The target is a META domain-containing protein from Actinomycetota.

Target sequence: MRKIVLSVIASAALFLAGCTNPPVQSFEGKWLLTSATDAQGTWADGVVGATLVTIEDDHISGQICNNWGGDIAITGSTVVVGSLYSTKMACDKPDGIMDLEMRFLDDLSLVTSIELVDGTLHLSGGPVDLEFVSDPTS

Starting nanobody, numbered sequentially along the chain: QVQLQESGGGLVQAGGSLRLSCAVSGISGIPTHSYWYRQAPGKQRELVAIILISGKALYADSAKGRFTISRDNTKNTVYLQMDNLKPEDTAVYYCNALYSNEFYWGQGTQVTVSS

Predicted structure:
């Protein structure tokens, strides 16, 4: 009785055709408002020095007169802006800062899209279009 | 290495004009955005003007109507034309460039406006 055991080691080279995910676009950072348009028209077209926005850890925040913020959820170019909170200070300088704050936060609450194009951050939704540039001082 | 060099600062009487230059070297192409900031003694650094990669110019309220930002892409140089200067414009002026998702600062140039 001769048992011949042929062990054929078939080396299957597993070629993992992995789906490479596209690079995740990061919107985190500090952002200066440079343009703002809503249903009532363009109300900022320049540097709005009091409007510095921070995006970090699924949160958007800043200070115009008041400290304000809220949670955000980003999926691709879609953003859901949660309820925005604000402190309750009154400011009289610069002139119009309280009206600017109210209009900015109302517009931000309507945002549904987020894109970064050539170093310009775009937040948009319906008639709202907010444009920002990166803040180098931070 | 990316370098920004400001020039054109100096002493000027109120109502006068200066042109600042910011020469950018060590990059391919042009910056994504270029900025002018200023810092007066005892004050925080403040934004003066921005020129976007598109060539769109944006100004702080203190600069509107008096200052003009421009760019010469062949020299890779950004300019700030400052007209009708006031003593309140006295500051160190800094250029800054956004390039490859990083910020680069110049050393600054002093502008002094006498009354």
């Amino acid at each position: 009785m001769r048992k011949i055991v042929l062990s054929v080691i078939a080396s299957a080279a597993l070629f993992l055709a992995g789906c490479t995910n596209p690079p995740v676009q990061s919107f985190e950072g500090k952002w200066l408002l440079t343009s703002a348009t809503d249903a009532q028209g363009t109300w900022a077209d320049g540097v709005v020095g009091a409007t510095l926005v921070t995006i970090e850890d699924d949160h958007i925040s800043g200070q115009i007169c008041n400290n304000w913020g809220g949670d955000i959820a980003i999926t691709g170019s879609t953003v859901v802006v949660g309820s925005l909170y604000s402190t309750k200070m009154a400011c009289d300088k610069p002139d119009g800062i309280m009206d600017l704050e109210m209009r900015f936060l109302d517009d931000l609450s309507l945002v549904t899209s987020i894109e970064l194009v050539d170093g310009t951050l775009h937040l948009s939704g319906g008639p709202v279009d907010l444009e920002f540039v990166s803040d180098p001082t931070s | 290495q990316v370098q920004l060099q400001e020039s054109g600062g100096g002493l000027v009487q109120a109502g006068g004009s200066l042109r600042l230059s910011c020469a950018v070297s060590g990059i391919s192409g042009i910056p994504t955005h270029s900025y002018w900031y200023r810092q007066a003694p005892g004050k925080q650094r403040e934004l003066v003007a921005i020129i976007l990669i598109s060539g769109k110019a944006l100004y702080a309220d203190s600069a509107k109507g008096r200052f003009t930002i421009s760019r010469d892409n062949t020299k890779n140089t950004v300019y700030l034309q400052m007209d009708n200067l006031k003593p309140e414009d006295t500051a160190v002026y800094y250029c800054n460039a956004l390039y490859s998702n990083e910020f680069y600062w110049g050393q600054g140039t002093q502008v002094t406006v006498s009354s």

All structures and changes in binding described here came from computation, not from experiment.

The first design swapped Y to M at position 59 in CDR2 and F to Y at position 103 in CDR3. The binder's Y59 had made a backbone hydrogen bond with the target's V47, while F103 lay against the target's S134, D135 and P136. The pair was predicted to impair binding. No reliable bound structure emerged, so neither swap could be singled out, and the starting nanobody remained the running best.

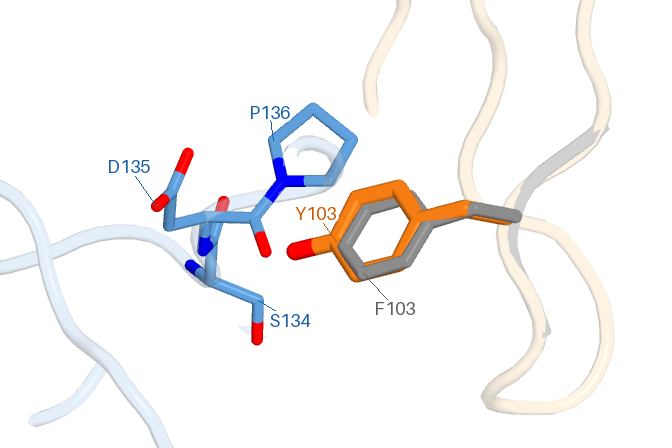
F to Y at position 103, overlaid on the earlier pose near target S134, D135 and P136, with the old side chain gray, the new one orange and target residues blue. Each close-up shows one of several predicted models, with close polar atoms joined by dashes; some don't hold up in repeat predictions, and the text doesn't count them.

Next came Y to W at position 35 in CDR1 and Y to H at position 59. The binder's Y35 had hydrogen-bonded to the target's S134 backbone and rested on P136, and Y59 had paired with the target's V47 backbone. The predicted effect was negative. The complex could not be modelled with confidence, though tryptophan's larger ring may have been hard to accommodate.

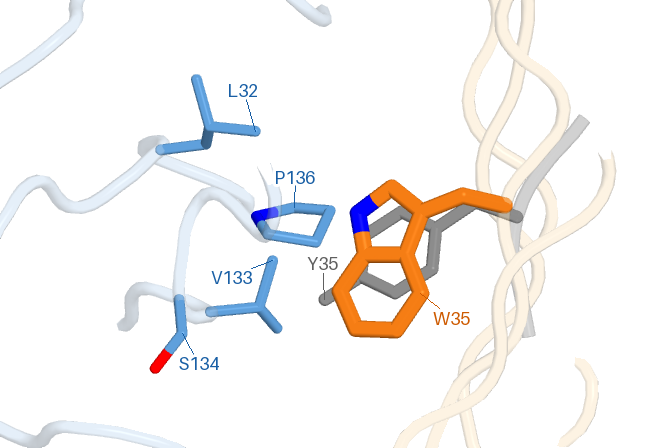
Y to W at position 35, with target L32, V133, S134 and P136.

Another design combined Y to F at position 35, I to V at position 50 in CDR2 and L to K at position 98 in CDR3. On the target, Y35 had contacted S134 and P136, I50 had touched V47, and L98 had only grazed G119 and S134. These swaps were predicted to be harmless, with no clear gain, and were not kept. F35 lost the hydrogen bond but stayed against the target's S134 and P136, while the binder's K98 and H33 both formed hydrogen bonds to S134. V50 had no lasting contact, and the salt bridge from binder K56 to target D45 vanished, along with contacts to target D118. Gains and losses probably cancelled.

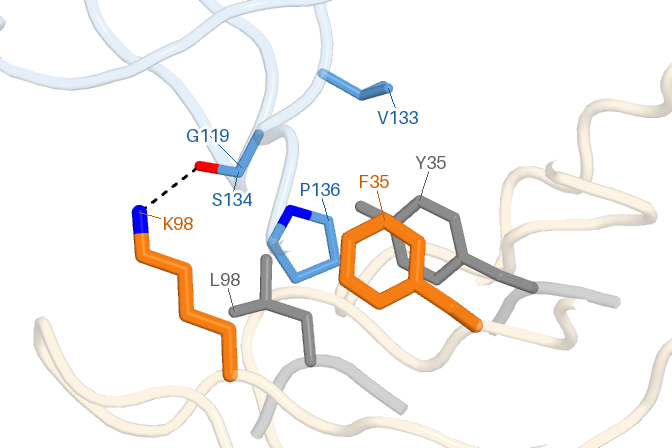
Y to F at position 35 and L to K at position 98, with target G119, V133, S134 and P136.

L to Q at position 58 in CDR2 was paired with L to F at position 98. The binder's L58 had sat against the target's T34 and G46, whereas L98 made only glancing contact. This design was predicted to be harmful. Its placement was uncertain, but a polar amide may have been a poor substitute for leucine's nonpolar surface.

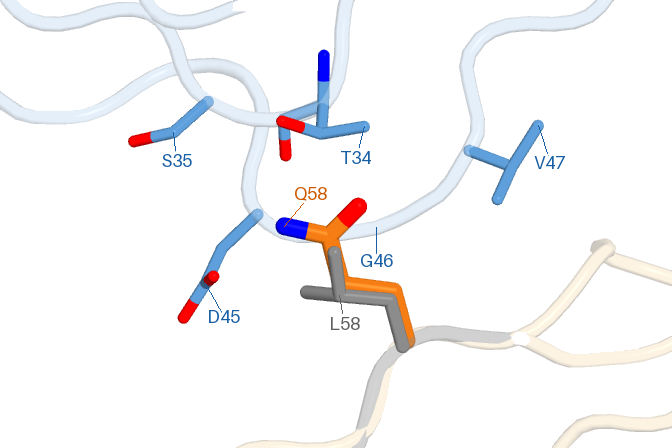
L to Q at position 58, overlaid on the earlier pose near target T34, G46 and V47.

The next design made H to S at position 33 in CDR1, Y to R at position 35 and L to V at position 98. H33 had hydrogen-bonded to the target's T120 and to the backbone of D118 and G119, and had pressed against G119 and V133. Y35 had engaged the target's S134 and P136, with L98 at the fringe. Binding was predicted to be impaired. No dependable pose was found; serine's short reach and the loss of the tyrosine ring were both plausible causes.

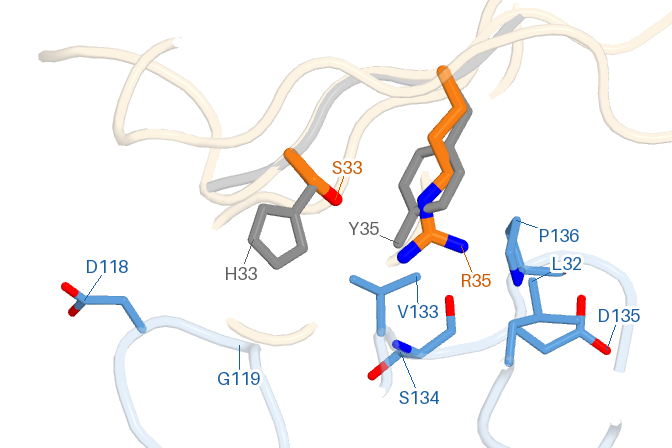
H to S at position 33 and Y to R at position 35, overlaid on the earlier pose near target D118, G119, V133, S134 and P136.

Two CDR2 swaps followed, I to L at position 50 and K to I at position 56. I50 had leaned on the target's V47, and K56 had formed the salt bridge with the target's D45. Their predicted effect was negative. The binding arrangement was unresolved, although isoleucine, having no charge, could not have preserved that bridge.

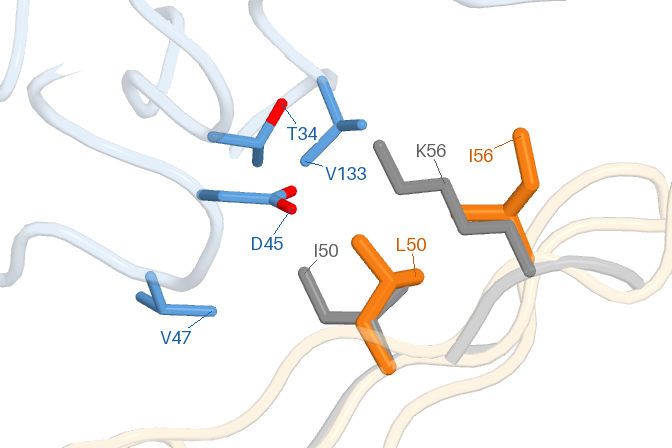
I to L at position 50 and K to I at position 56, overlaid on the earlier pose near target D45 and V47.

Also in CDR2, I to V at position 53 accompanied L to D at position 58. I53 had touched the target's D118, and L58 its T34 and G46. The combination was predicted to impair binding. There was no trustworthy complex to inspect, but aspartate would be costly to shield from water and might be repelled by the target's nearby D45.

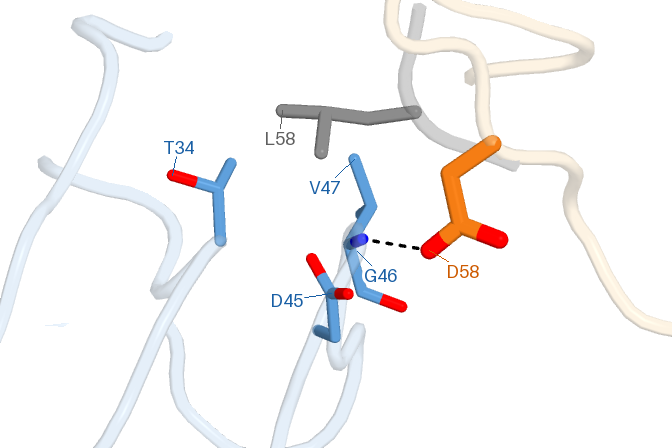
L to D at position 58, with target T34, D45, G46 and V47.

In CDR3, one design swapped N to S at position 96 and F to L at position 103. Both original residues had touched the target's P136, and F103 also reached S134 and D135. The swaps were predicted to be harmful. The pose was uncertain, though two smaller side chains might have left the proline less well covered.

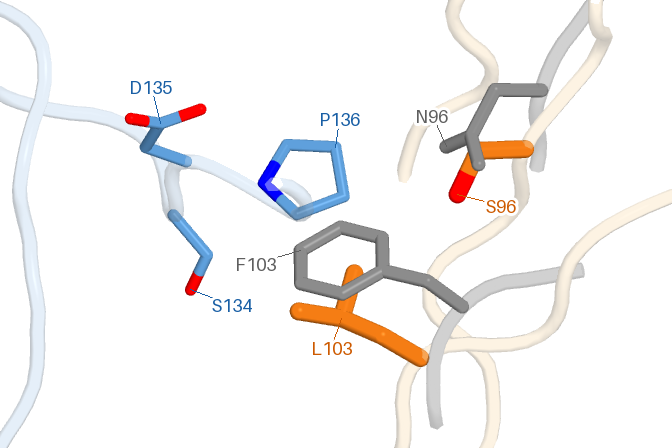
N to S at position 96 and F to L at position 103, with target S134, D135 and P136.

Y to F at position 35 returned, with I to L at position 50 and L to I at position 52 in CDR2. On the target, Y35 had contacted S134 and P136, I50 had met V47, and L52 had brushed V133. The predicted effect was negative, and no convincing complex formed to explain it. F35 had been tolerated in other company, whereas L50 had now appeared in two unfavorable designs, a reason for suspicion but not proof.

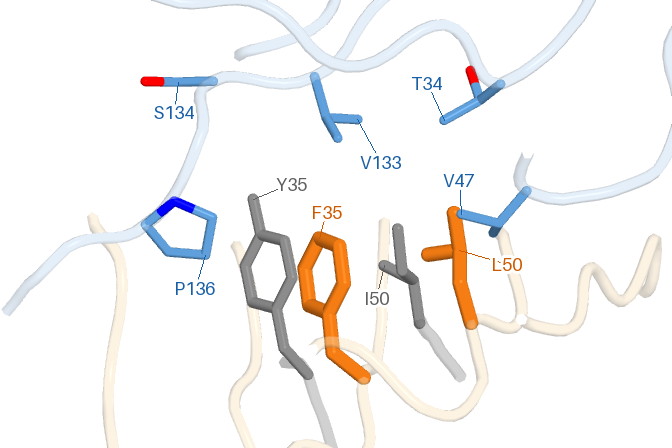
Y to F at position 35 and I to L at position 50, with target V47, V133, S134 and P136.

H to R at position 33 was then combined with F to H at position 103. H33 had contacted the target's D118, G119, T120 and V133, and F103 the stretch from S134 to P136. This pair was predicted to impair binding, leaving the starting nanobody as the running best. No reliable pose was obtained, but arginine may have been too long for histidine's place.

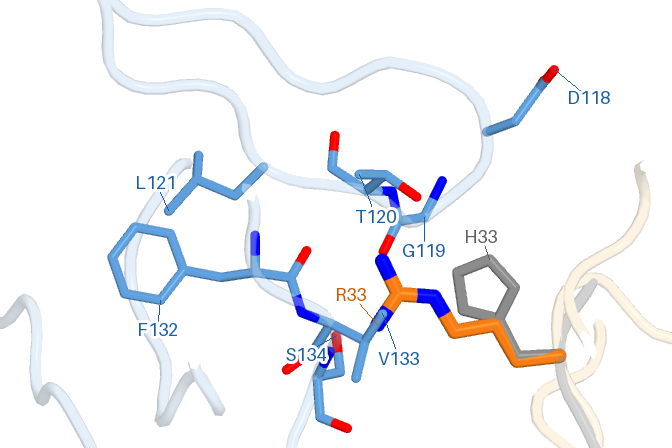
H to R at position 33, overlaid on the earlier pose near target D118, G119, T120 and V133.

The following design swapped I to K at position 53 and L to V at position 58. I53 had rested on the target's D118, and L58 on its T34 and G46. It was predicted to improve binding greatly and became the running best. K53 made no steady contact, but V58 touched the target's T34, G46, V47 and V48. The binder's Y59 gained backbone hydrogen bonds with target G46 and V48, and its L47 shifted from target V47 to V48. Meanwhile, binder I50 lost its contact and H33 lost its bond to target D118. The compact, nonpolar valine probably let CDR2 settle closer to this loop, although its effect was not separated from the lysine's.

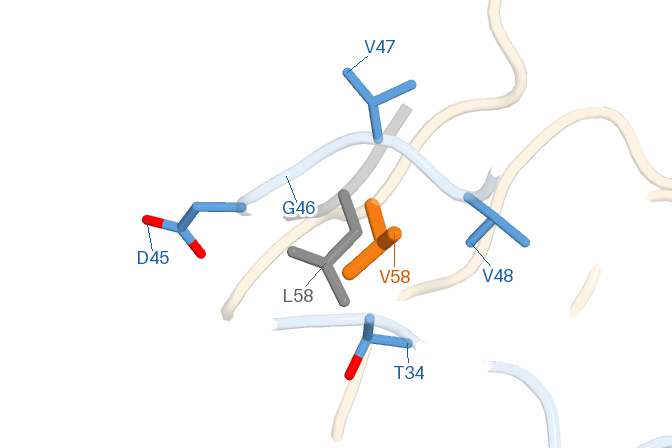
L to V at position 58, with target T34, G46, V47 and V48.

On this new running best, CDR3 received S to R at position 100 and F to H at position 103. S100 had no regular contact, while F103 lay along the target's S134, D135 and P136. The swaps were predicted to be helpful, and both were carried forward. R100 also stayed clear of the target, but H103 hydrogen-bonded to target S134 while still touching P136. The binder's H33 regained its bond to target D118, and Y35 reached target V133. A ring with polar atoms seemed to suit a serine beside a proline, so the earlier setback with H103 may have come from R33 or from the different background.

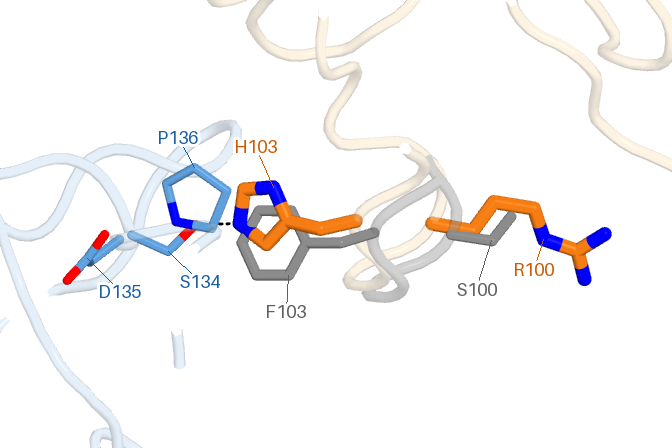
F to H at position 103 and S to R at position 100, with target S134, D135 and P136.

Then came T to D at position 32 in CDR1, H to Q at position 33 and L to N at position 98. On the target, T32 had touched D118, H33 had contacted D118, G119, T120 and V133, and L98 had skimmed G119 and S134. The predicted effect was positive, making this the running best. D32 touched the target's D118 and G119, despite sharing D118's negative charge. Q33 kept the hydrogen bond to the target's D118 backbone and the packing on G119 and V133, but dropped the bonds to G119 and T120. N98 remained peripheral. These contacts did not readily explain the gain.

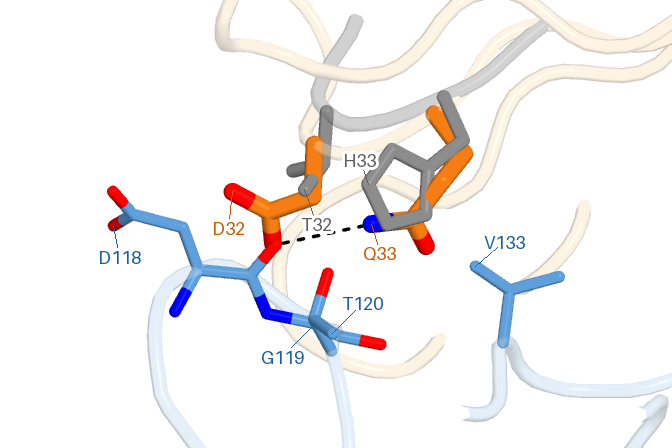
T to D at position 32 and H to Q at position 33, with target D118, G119, T120 and V133.

A further design made K to R at position 56, V to T at position 58 and N to R at position 98. K56 had bridged to the target's D45, V58 had touched its T34 and G46 to V48, and N98 had hardly made contact. The swaps were predicted to be very harmful and were discarded. R56 switched to the target's E131, and R98 hydrogen-bonded to the target's G119 backbone. T58 retained only target T34, while binder Y59 lost its bond to target G46 and binder L47 left target V48. Threonine resembles valine in shape, so its polar hydroxyl may have loosened this patch, though the arginines could also have contributed.

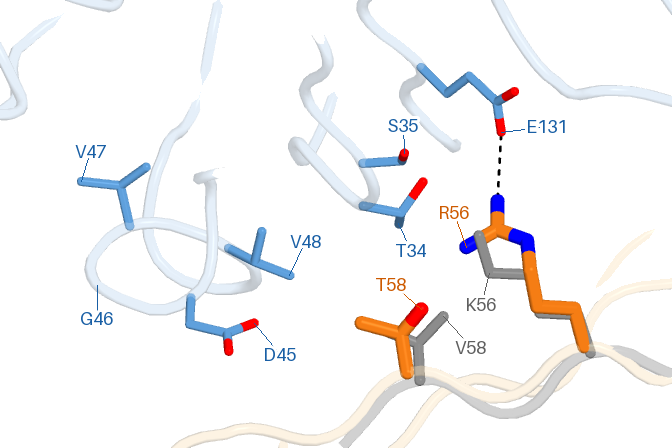
K to R at position 56 and V to T at position 58, with target T34, D45, G46, V47, V48 and E131.

Y to D at position 35 was tried with Y to S at position 59. Y35 had covered the target's V133 and P136 and bonded to its S134 backbone, while Y59 had paired with the backbone of target G46 and V48. Binding was predicted to be severely impaired, and the running best stood. Both replacements scarcely reached the target, and binder Q33 abandoned target D118, G119 and V133 for the S134 backbone. Aspartate probably could not replace the ring's packing. Although Y59 bonded through its backbone, its side chain may have held that backbone in position.

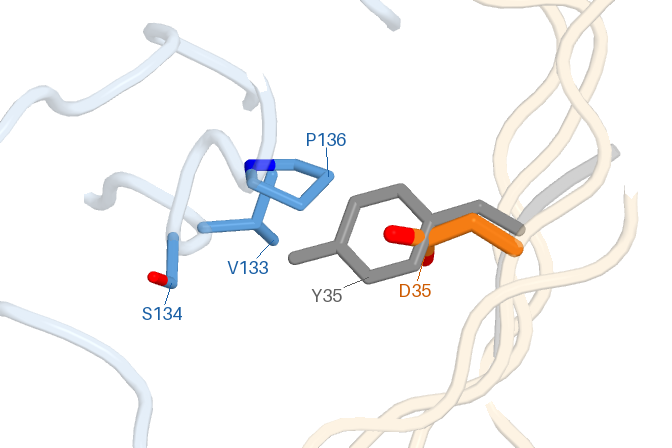
Y to D at position 35, with target V133, S134 and P136.

The best design overall carried D32, Q33, K53, V58, N98, R100 and H103. It was predicted to bind far better than the starting nanobody, with a confidently modelled interface in which K53 now touched the target's D118.

Final sequence: QVQLQESGGGLVQAGGSLRLSCAVSGISGIPDQSYWYRQAPGKQRELVAIILKSGKAVYADSAKGRFTISRDNTKNTVYLQMDNLKPEDTAVYYCNANYRNEHYWGQGTQVTVSS

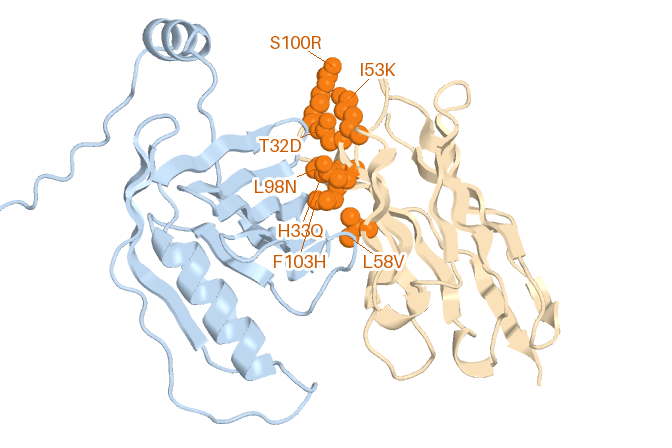
The final complex, with the target pale blue, the binder pale orange and the changed side chains as orange spheres.

The predictions favored a binder that engaged three patches, though every swap was tested alongside others. At the target's D45 to V48 loop, they favored a small nonpolar side chain at binder position 58, tyrosine at 59 with its backbone paired to the loop, and lysine at 56 facing D45. Around the target's V133 to T137, they favored an aromatic ring at binder position 35 and histidine at 103, with the binder's Y37, N96 and W105 also surrounding P136. At the target's D118 and G119, they favored a medium-sized hydrogen-bonding residue, glutamine or histidine, at binder position 33. The binder changes to avoid, on these predictions, were polar or charged residues at 58, charged residues or tryptophan at 35, serine or arginine at 33, leucine at 50, and replacement of K56 or Y59.